Designing a nanobody against a copper-translocating P-type ATPase

How does a binder cover a surface where greasy and polar groups lie side by side? The target, a copper-translocating P-type ATPase from Rikenellaceae, poses this problem with a helix that displays methionine, histidines and lysine beside a strand and loops. Burying nonpolar atoms is generally favorable, but polar groups stripped of water need new partners.

The target sequence, possibly one domain of the protein, is: MSKVVYNVKGMMCGHCVMHVQKALETLPGVKANVTLEPAQAEIEFSDKIYDRQELQAVISDKAGNYVLED

The starting nanobody is: QVQLVESGGGLAKPGGSLRLSCVATGTIGEILGMGWYRQAPGKDRELVAEILSNGQIRYADSVKGRFTISRDDAKNAVYLQMSDLKSEDTAVYYCNILIDESEDGGFELHTYWGQGTRVTVSS

Backbone model:
Amino acid sequence: MSKVVYNVKGMMCGHCVMHVQKALETLPGVKANVTLEPAQAEIEFSDKIYDRQELQAVISDKAGNYVLED
Amino acid sequence: QVQLVESGGGLAKPGGSLRLSCVATGTIGEILGMGWYRQAPGKDRELVAEILSNGQIRYADSVKGRFTISRDDAKNAVYLQMSDLKSEDTAVYYCNILIDESEDGGFELHTYWGQGTRVTVSS
């Protein structure tokens, strides 16, 4: 299993956290643990490994103006 | 379809305690988060405490160490234990619940609010 952690900009509340988490988890084989303090997404891949641009696209499409950073 | 009923508000003296309860009824999907907000006269509604399904709990700085949020999943309920009450805690307290109502493997997030319960702290 592969795991990556990104910082996440733009999250202001717990609803934002859940939006980002649910959006990421629409991708097959993805589990995410998104937190506000620290503002991060810990992402685990059980199948395809998605790069940052692919993950960002899902967030932008389904959750909002939240930005993944290394 | 989802109704939230707050209770437990009332009058307290400084240093006193109150326990707020909020029970969700109706057709309830997956609960992703539960929280308490408050609105004092002439002020905007502000977060007091929230608890997320991933285990994260967050408190406003003004209530840390004095208030405790908890949940009872069997009853679809959220509680706010308020201790060491101060006049600044006077407000109408609202619960809210974030629910995923999707049946199709996507997500459909909805926030529901209660009607509010008044808390008054006065000497």
């Amino acid at each position: 299993m592969s795991k990556v952690v990104y910082n996440v900009k733009g999250m202001m509340c717990g609803h934002c956290v859940m939006h980002v988490q649910k959006a990421l988890e629409t991708l097959p084989g993805v589990k995410a643990n998104v937190t506000l303090e620290p503002a991060q997404a810990e992402i685990e891949f059980s199948d395809k490994i998605y790069d940052r641009q692919e993950l960002q696209a899902v967030i932008s499409d389904k959750a909002g103006n939240y930005v993944l950073e290394d | 379809q989802v109704q939230l009923v707050e209770s437990g508000g009332g009058l307290a003296k400084p240093g006193g305690s109150l326990r707020l309860s909020c029970v969700a009824t109706g057709t309830i999907g997956e609960i992703l988060g539960m929280g308490w907000y408050r609105q004092a006269p002439g002020k905007d509604r502000e977060l007091v405490a929230e608890i997320l399904s991933n285990g994260q709990i967050r408190y406003a700085d003004s209530v840390k160490g004095r208030f405790t949020i908890s949940r009872d999943d069997a009853k679809n309920a959220v509680y706010l234990q308020m201790s060491d009450l101060k006049s600044e805690d006077t407000a109408v307290y609202y619960c809210n619940i974030l629910i995923d109502e999707s049946e199709d493997g996507g997500f459909e997030l909805h926030t529901y609010w209660g009607q509010g319960t008044r808390v008054t702290v006065s000497s």

All structures and outcomes here are computed, not measured. Numbering runs sequentially along each chain and follows no antibody scheme.

At the start, the binder's CDR1 loop meets target M18 and K22. CDR2 reaches from target G14, V17 and M18 across to V34, T35 and L36, while CDR3 follows the helix from H15 to T26 and touches K62. Each trial makes substitutions in the working design, the best nanobody so far, and is judged against it.

1. What do E50L, R58K and L109P do together? They are predicted to be harmful. In the starting binder, E50 hydrogen-bonds to the backbone of target G14, R58 rests on target L36, and L109 lies against target H19. The variant cannot be placed reliably on the target, so its contacts are unknown, and no single substitution can be blamed.

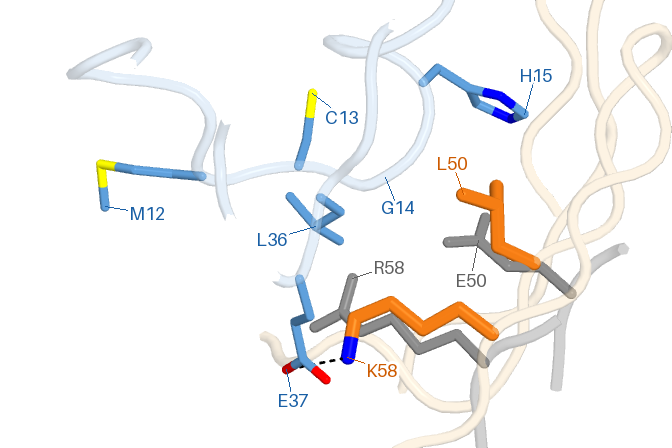
Binder R58K and E50L, with old side chains gray and new ones orange, appear by target M12, C13, G14, H15, L36 and E37 in blue. In every panel, a dashed line is a polar contact in that particular model; the description keeps to bonds found in a majority of the models.

2. How does L32W fare? It is inferior by the score. Binder L32 nestles against target M18 and K22, and the tryptophan variant has no dependable modelled position. A rigid double ring may be too bulky for that spot on the helix.

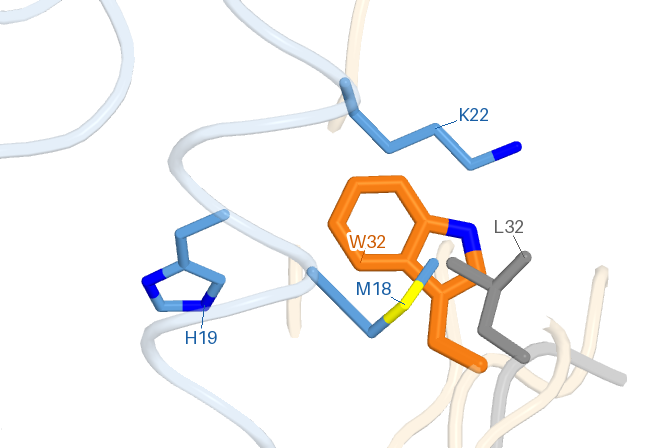
Binder L32W is shown with target M18, H19 and K22.

3. What follows from reversing a charge with E50K? The predicted effect is harmful, and the variant's placement is uncertain. Binder E50 can accept a hydrogen bond from the backbone of target G14, whereas a lysine side chain can only donate. G14 also begins a helix, a location that generally suits negative charge, which may add to the penalty.

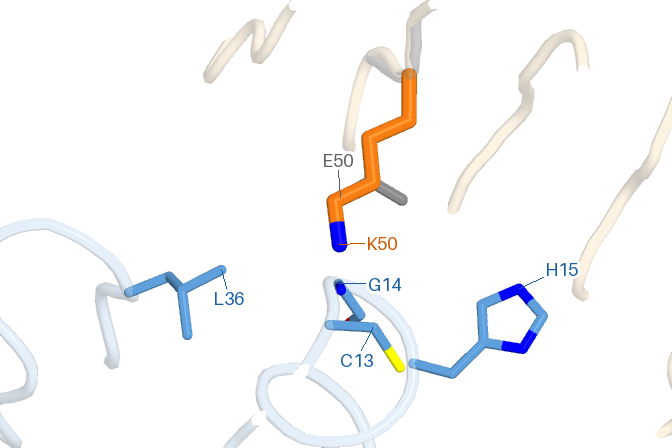
Binder E50K, laid onto the earlier design's pose, is shown with target C13, G14, H15 and L36.

4. How does the combination of E30V, L98H and F107W compare? By the score it is inferior, so the starting design stays. Binder E30 forms a salt bridge with target K22, binder L98 covers target H15 and M18, and binder F107 lies across target K22, A23, T26 and K62. Valine cannot keep the salt bridge, but without a trustworthy model of the complex the cause remains open.

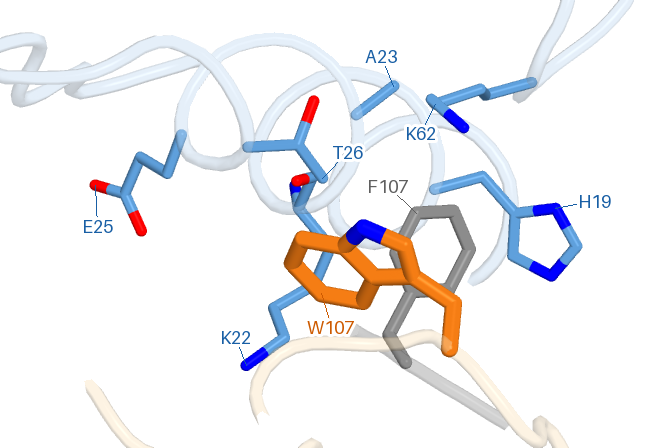
Binder F107W, overlaid on the earlier design's pose, appears with target H19, K22, A23, E25, T26 and K62.

5. What happens when L32N brings in a polar side chain? The variant is superior by the score and becomes the working design. Binder N32 touches target M18 and K22 as leucine does, while binder D100 gains packing against K22 and binder L109 against M18. Asparagine is close to leucine in size and may let neighboring residues settle differently.

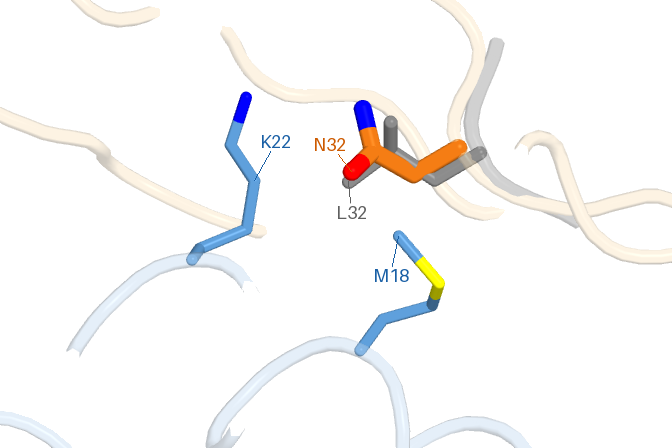
Binder L32N is drawn beside target M18 and K22.

6. What does E50L do on its own? It is predicted to be very harmful, and no reliable bound arrangement emerges. Leucine cannot reproduce the hydrogen bond from binder E50 to the backbone of target G14. Together with the lysine result, this suggests that the position needs a hydrogen-bond acceptor, perhaps a charged one.

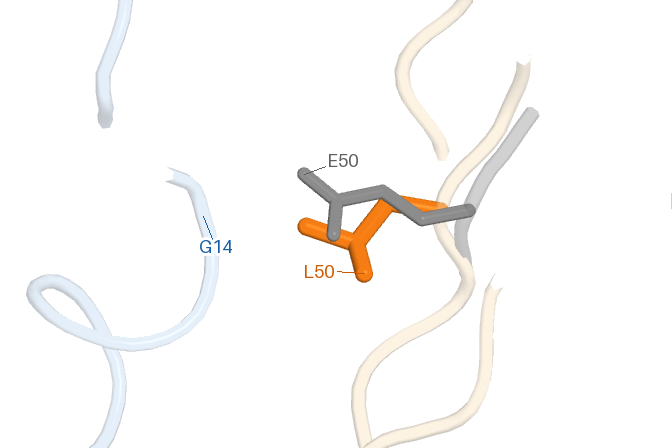
Binder E50L is shown next to target G14.

7. How does the shorter side chain of L52V perform? It is inferior by the score. Binder L52 spans target G14, V17 and M18, while the valine variant cannot be positioned with confidence. Glycine leaves a low spot on a helix surface, and valine plausibly lacks the reach to fill it.

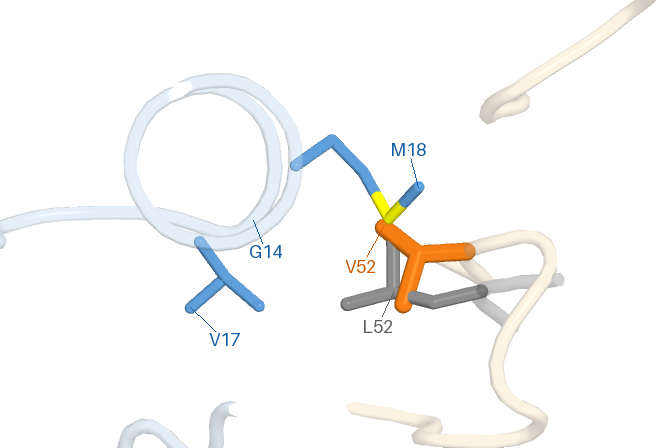
Binder L52V appears with target G14, V17 and M18.

8. What comes of adding a side chain through G33L? The substitution is predicted to be helpful and is kept. Binder G33 in CDR1 has no consistent contact, but L33 lies against target G14 and H15. The newly covered surface seems to outweigh the loss of a hydrogen bond between binder T111 and target H15.

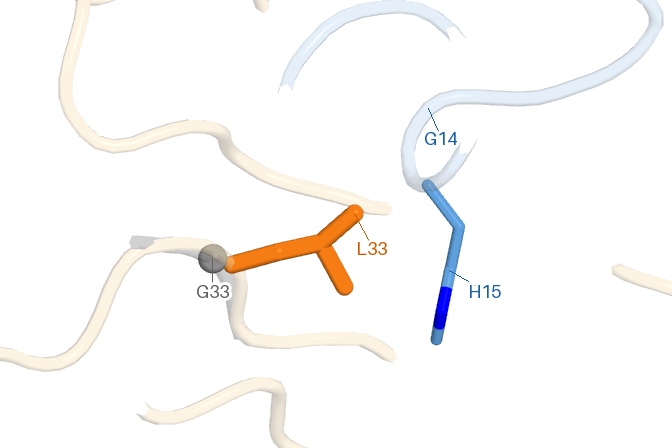
Binder G33L is drawn with target G14 and H15.

9. Where do N32L and L52M leave the design? It is superior by the score, and both carry forward. Binder N32 by now touches only target M18, and leucine reaches K22 as well. Binder M52 keeps leucine's partners, target G14, V17 and M18. Binder L33 adds target M18 and binder L98 adds target H19, although binder T111 loses its packing on target H15. Flexible methionine may fit the helix more closely, but the pairing does not show that leucine itself beats asparagine at 32.

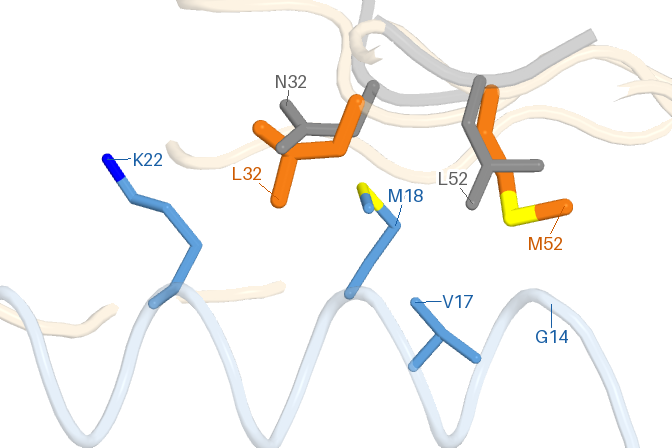
Binder L52M and N32L are shown with target G14, V17, M18 and K22.

10. What is the effect of L32A with L33I? The pair is far inferior by the score. Binder A32 retains target M18 but loses K22, while binder I33 keeps target G14, H15 and M18. Elsewhere, binder L98 loses target H19 and binder L109 gains target M18. Alanine's short reach is a likely cause, though isoleucine's different branching could also matter.

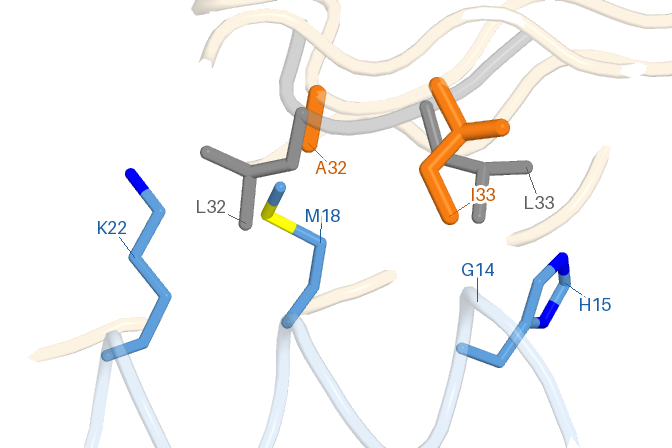
Binder L33I and L32A appear beside target G14, H15, M18 and K22.

11. How do Q56E, R58N and T111P work out? They are predicted to be helpful, and all enter the working design. Binder Q56 hydrogen-bonds to the backbone of target V34 and L36; E56 bonds to that of L36 and E37 and rests on T35 and L36. A carboxylate may suit this loop's backbone NH groups. Binder N58 still touches target L36, and binder position 111 still only grazes target H15. Binder E50 also gains target C13, and binder F107 gains target H19. The credit belongs to the set.

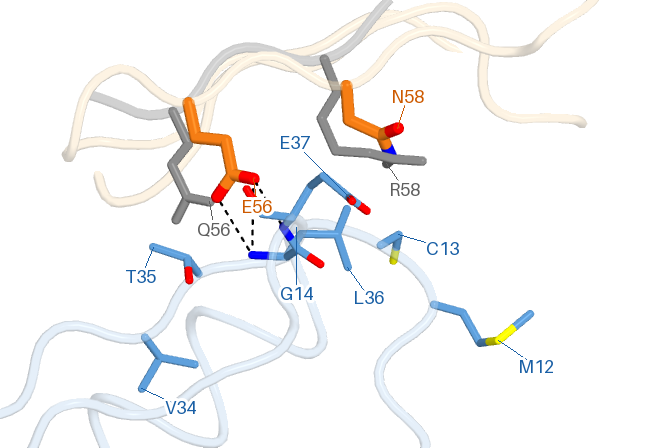
Binder Q56E and R58N are shown with target M12 to G14 and V34 to E37.

12. What do L98K and L109P do in CDR3? The prediction is that they are strongly harmful. Binder L98 covers target H15, M18 and H19, and binder L109 covers target H19 and K22. The variant has no dependable placement. Lysine could bury a charge, and proline could distort the loop, but their effects cannot be separated here.

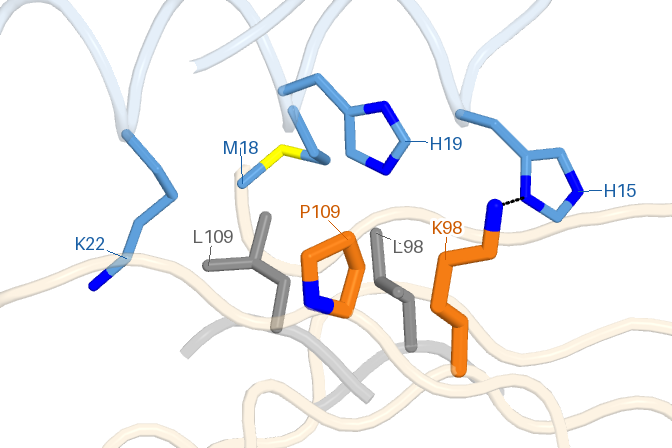
Binder L98K and L109P are drawn with target H15, M18, H19 and K22.

13. How does N58I fare alongside F107Y? This variant is inferior by the score. Binder I58 maintains contact with target L36. Binder Y107 keeps the ring's packing on target K22, A23, T26 and K62, trades packing on H19 for a hydrogen bond, and adds another to the K62 backbone. Meanwhile, binder E50 loses target C13 and binder L98 loses target H19. Extra hydrogen bonds need not improve a design, since they often just replace bonds to water.

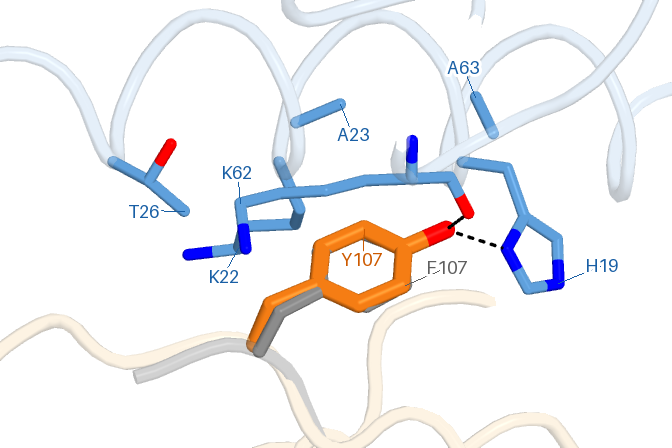
Binder F107Y appears among target H19, K22, A23, T26, K62 and A63.

14. What results from pairing L32G with G105L? They are predicted to be very harmful, leaving the complex without a reliable model. Glycine removes the binder side chain that meets target M18 and K22. Binder G105 only brushes target T26, but its flexibility may help CDR3 turn, so either substitution could be responsible.

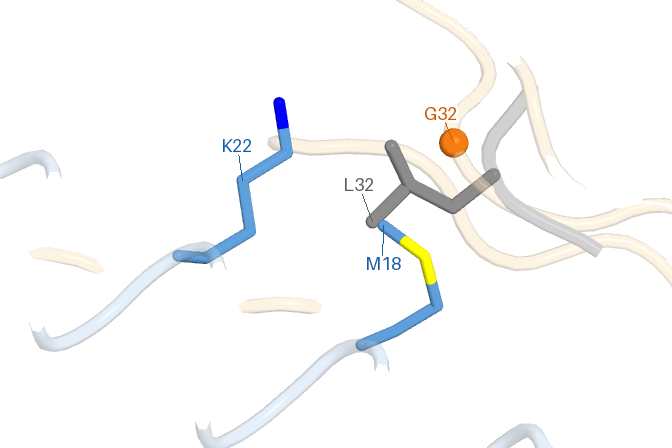
Binder L32G is shown beside target M18 and K22.

15. How do E103V, E108D and H110T affect the design? The result is superior by the score and becomes the working design. None of these CDR3 positions touches the target consistently, before or after, and binder F107 loses its packing on target H19. The contacts do not explain the gain.

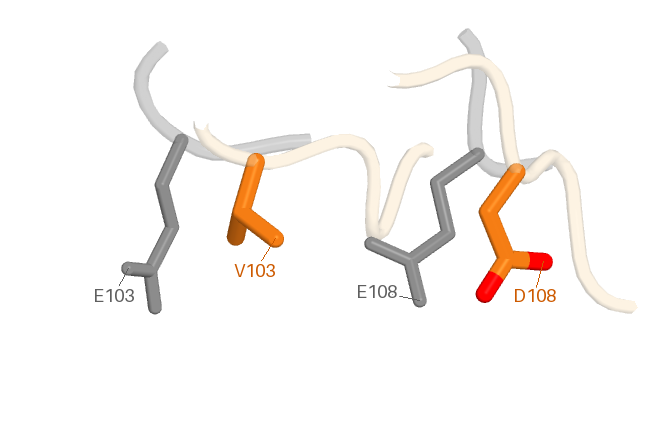
Binder E103V and E108D are shown, with no target residue near enough to draw.

16. What happens when F107N exchanges a ring for an amide? By the score, the variant is far inferior. Binder N107 keeps target K22 and hydrogen-bonds to the K62 backbone, but gives up packing on A23, T26 and K62. Binder L98 also loses target H19. This lone substitution suggests that broad nonpolar coverage matters more here than a polar bond.

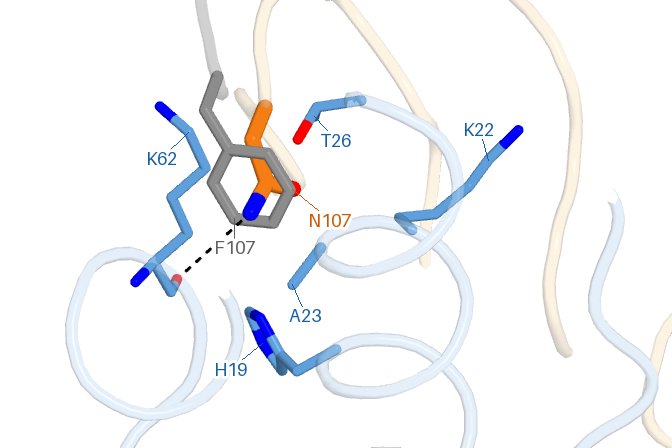
Binder F107N is drawn with target H19, K22, A23, T26 and K62.

17. What do M52Q and N58F do in CDR2? They are predicted to be strongly harmful. Binder Q52 holds target M18 but loses G14 and V17, while binder F58 leaves target L36 and only skims E37. Binder E50 loses target C13, binder N54 its backbone bond to target V34, and binder E56 its packing on target T35. The spread of losses suggests that the polar amide, the bulky ring or both displace the loop.

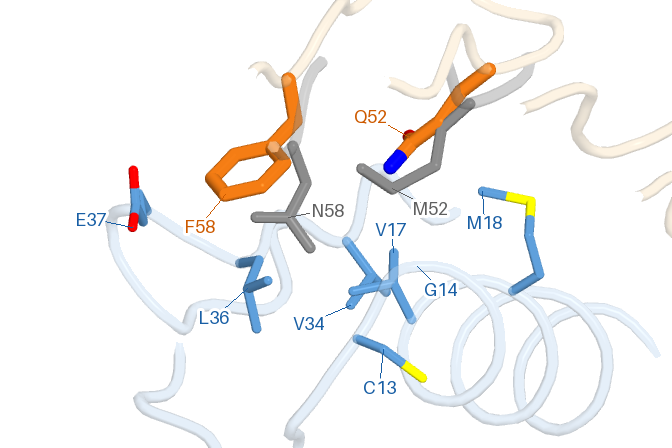
Binder M52Q and N58F appear with target C13, G14, V17, M18, V34, L36 and E37.

18. How does adding a charge through N96D compare? It is inferior by the score and is not kept. Binder D96 preserves asparagine's hydrogen bond to target H15 and adds packing there, while binder L33 loses target M18. The cost of partly burying a carboxylate may contribute, though the contacts give no clear answer.

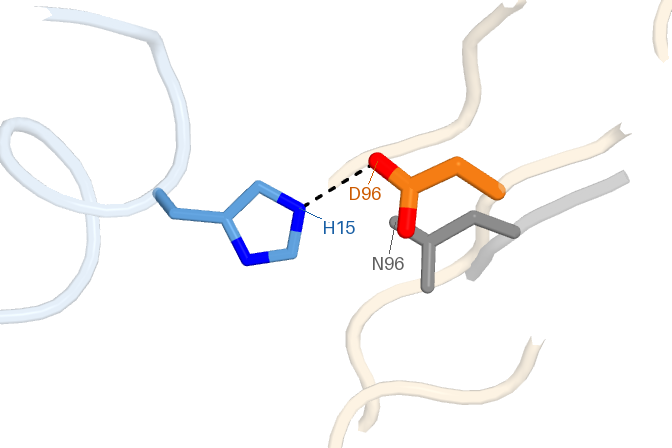
Binder N96D is shown with target H15.

The best design overall comes from trial 15 and is far superior to the start by the score, with a confidently modelled interface. It carries G33L, L52M, Q56E, R58N, E103V, E108D, H110T and T111P, and position 32 is back to leucine.

Its sequence is: QVQLVESGGGLAKPGGSLRLSCVATGTIGEILLMGWYRQAPGKDRELVAEIMSNGEINYADSVKGRFTISRDDAKNAVYLQMSDLKSEDTAVYYCNILIDESVDGGFDLTPYWGQGTRVTVSS

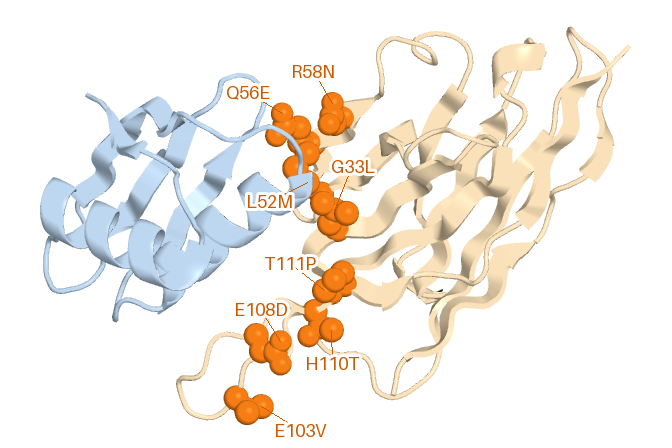
The whole final complex shows the target in pale blue, the binder in pale orange, and side chains that differ from the start as orange spheres.

The predictions favor a binder that covers the target helix with nonpolar side chains of suitable reach. Binder L33 and M52 cover the region around target G14 and M18, binder L98 and L109 flank target H19, and binder F107 spans target K22, A23, T26 and K62. Single substitutions support leucine over glycine at 33, leucine over valine at 52, and phenylalanine over asparagine at 107. Binder position 32 appears to suit a medium side chain, either leucine or asparagine.

Around this packing, the predictions favor well-placed polar groups, most clearly binder E50 at the backbone of target G14. Binder N54 and E56 bond to the backbone of the neighboring strand and loop, beside a compact N58. Binder N96 pairs with target H15, and binder E30 and D100 form salt bridges with target K22.

On the binder, the predictions argue against leucine or lysine at 50, tryptophan at 32, valine at 52, aspartate at 96 and asparagine at 107. Very small residues at 32, glutamine at 52, histidine or lysine at 98, larger rings at 107 and proline at 109 also look unfavorable, although that evidence comes only from combined substitutions.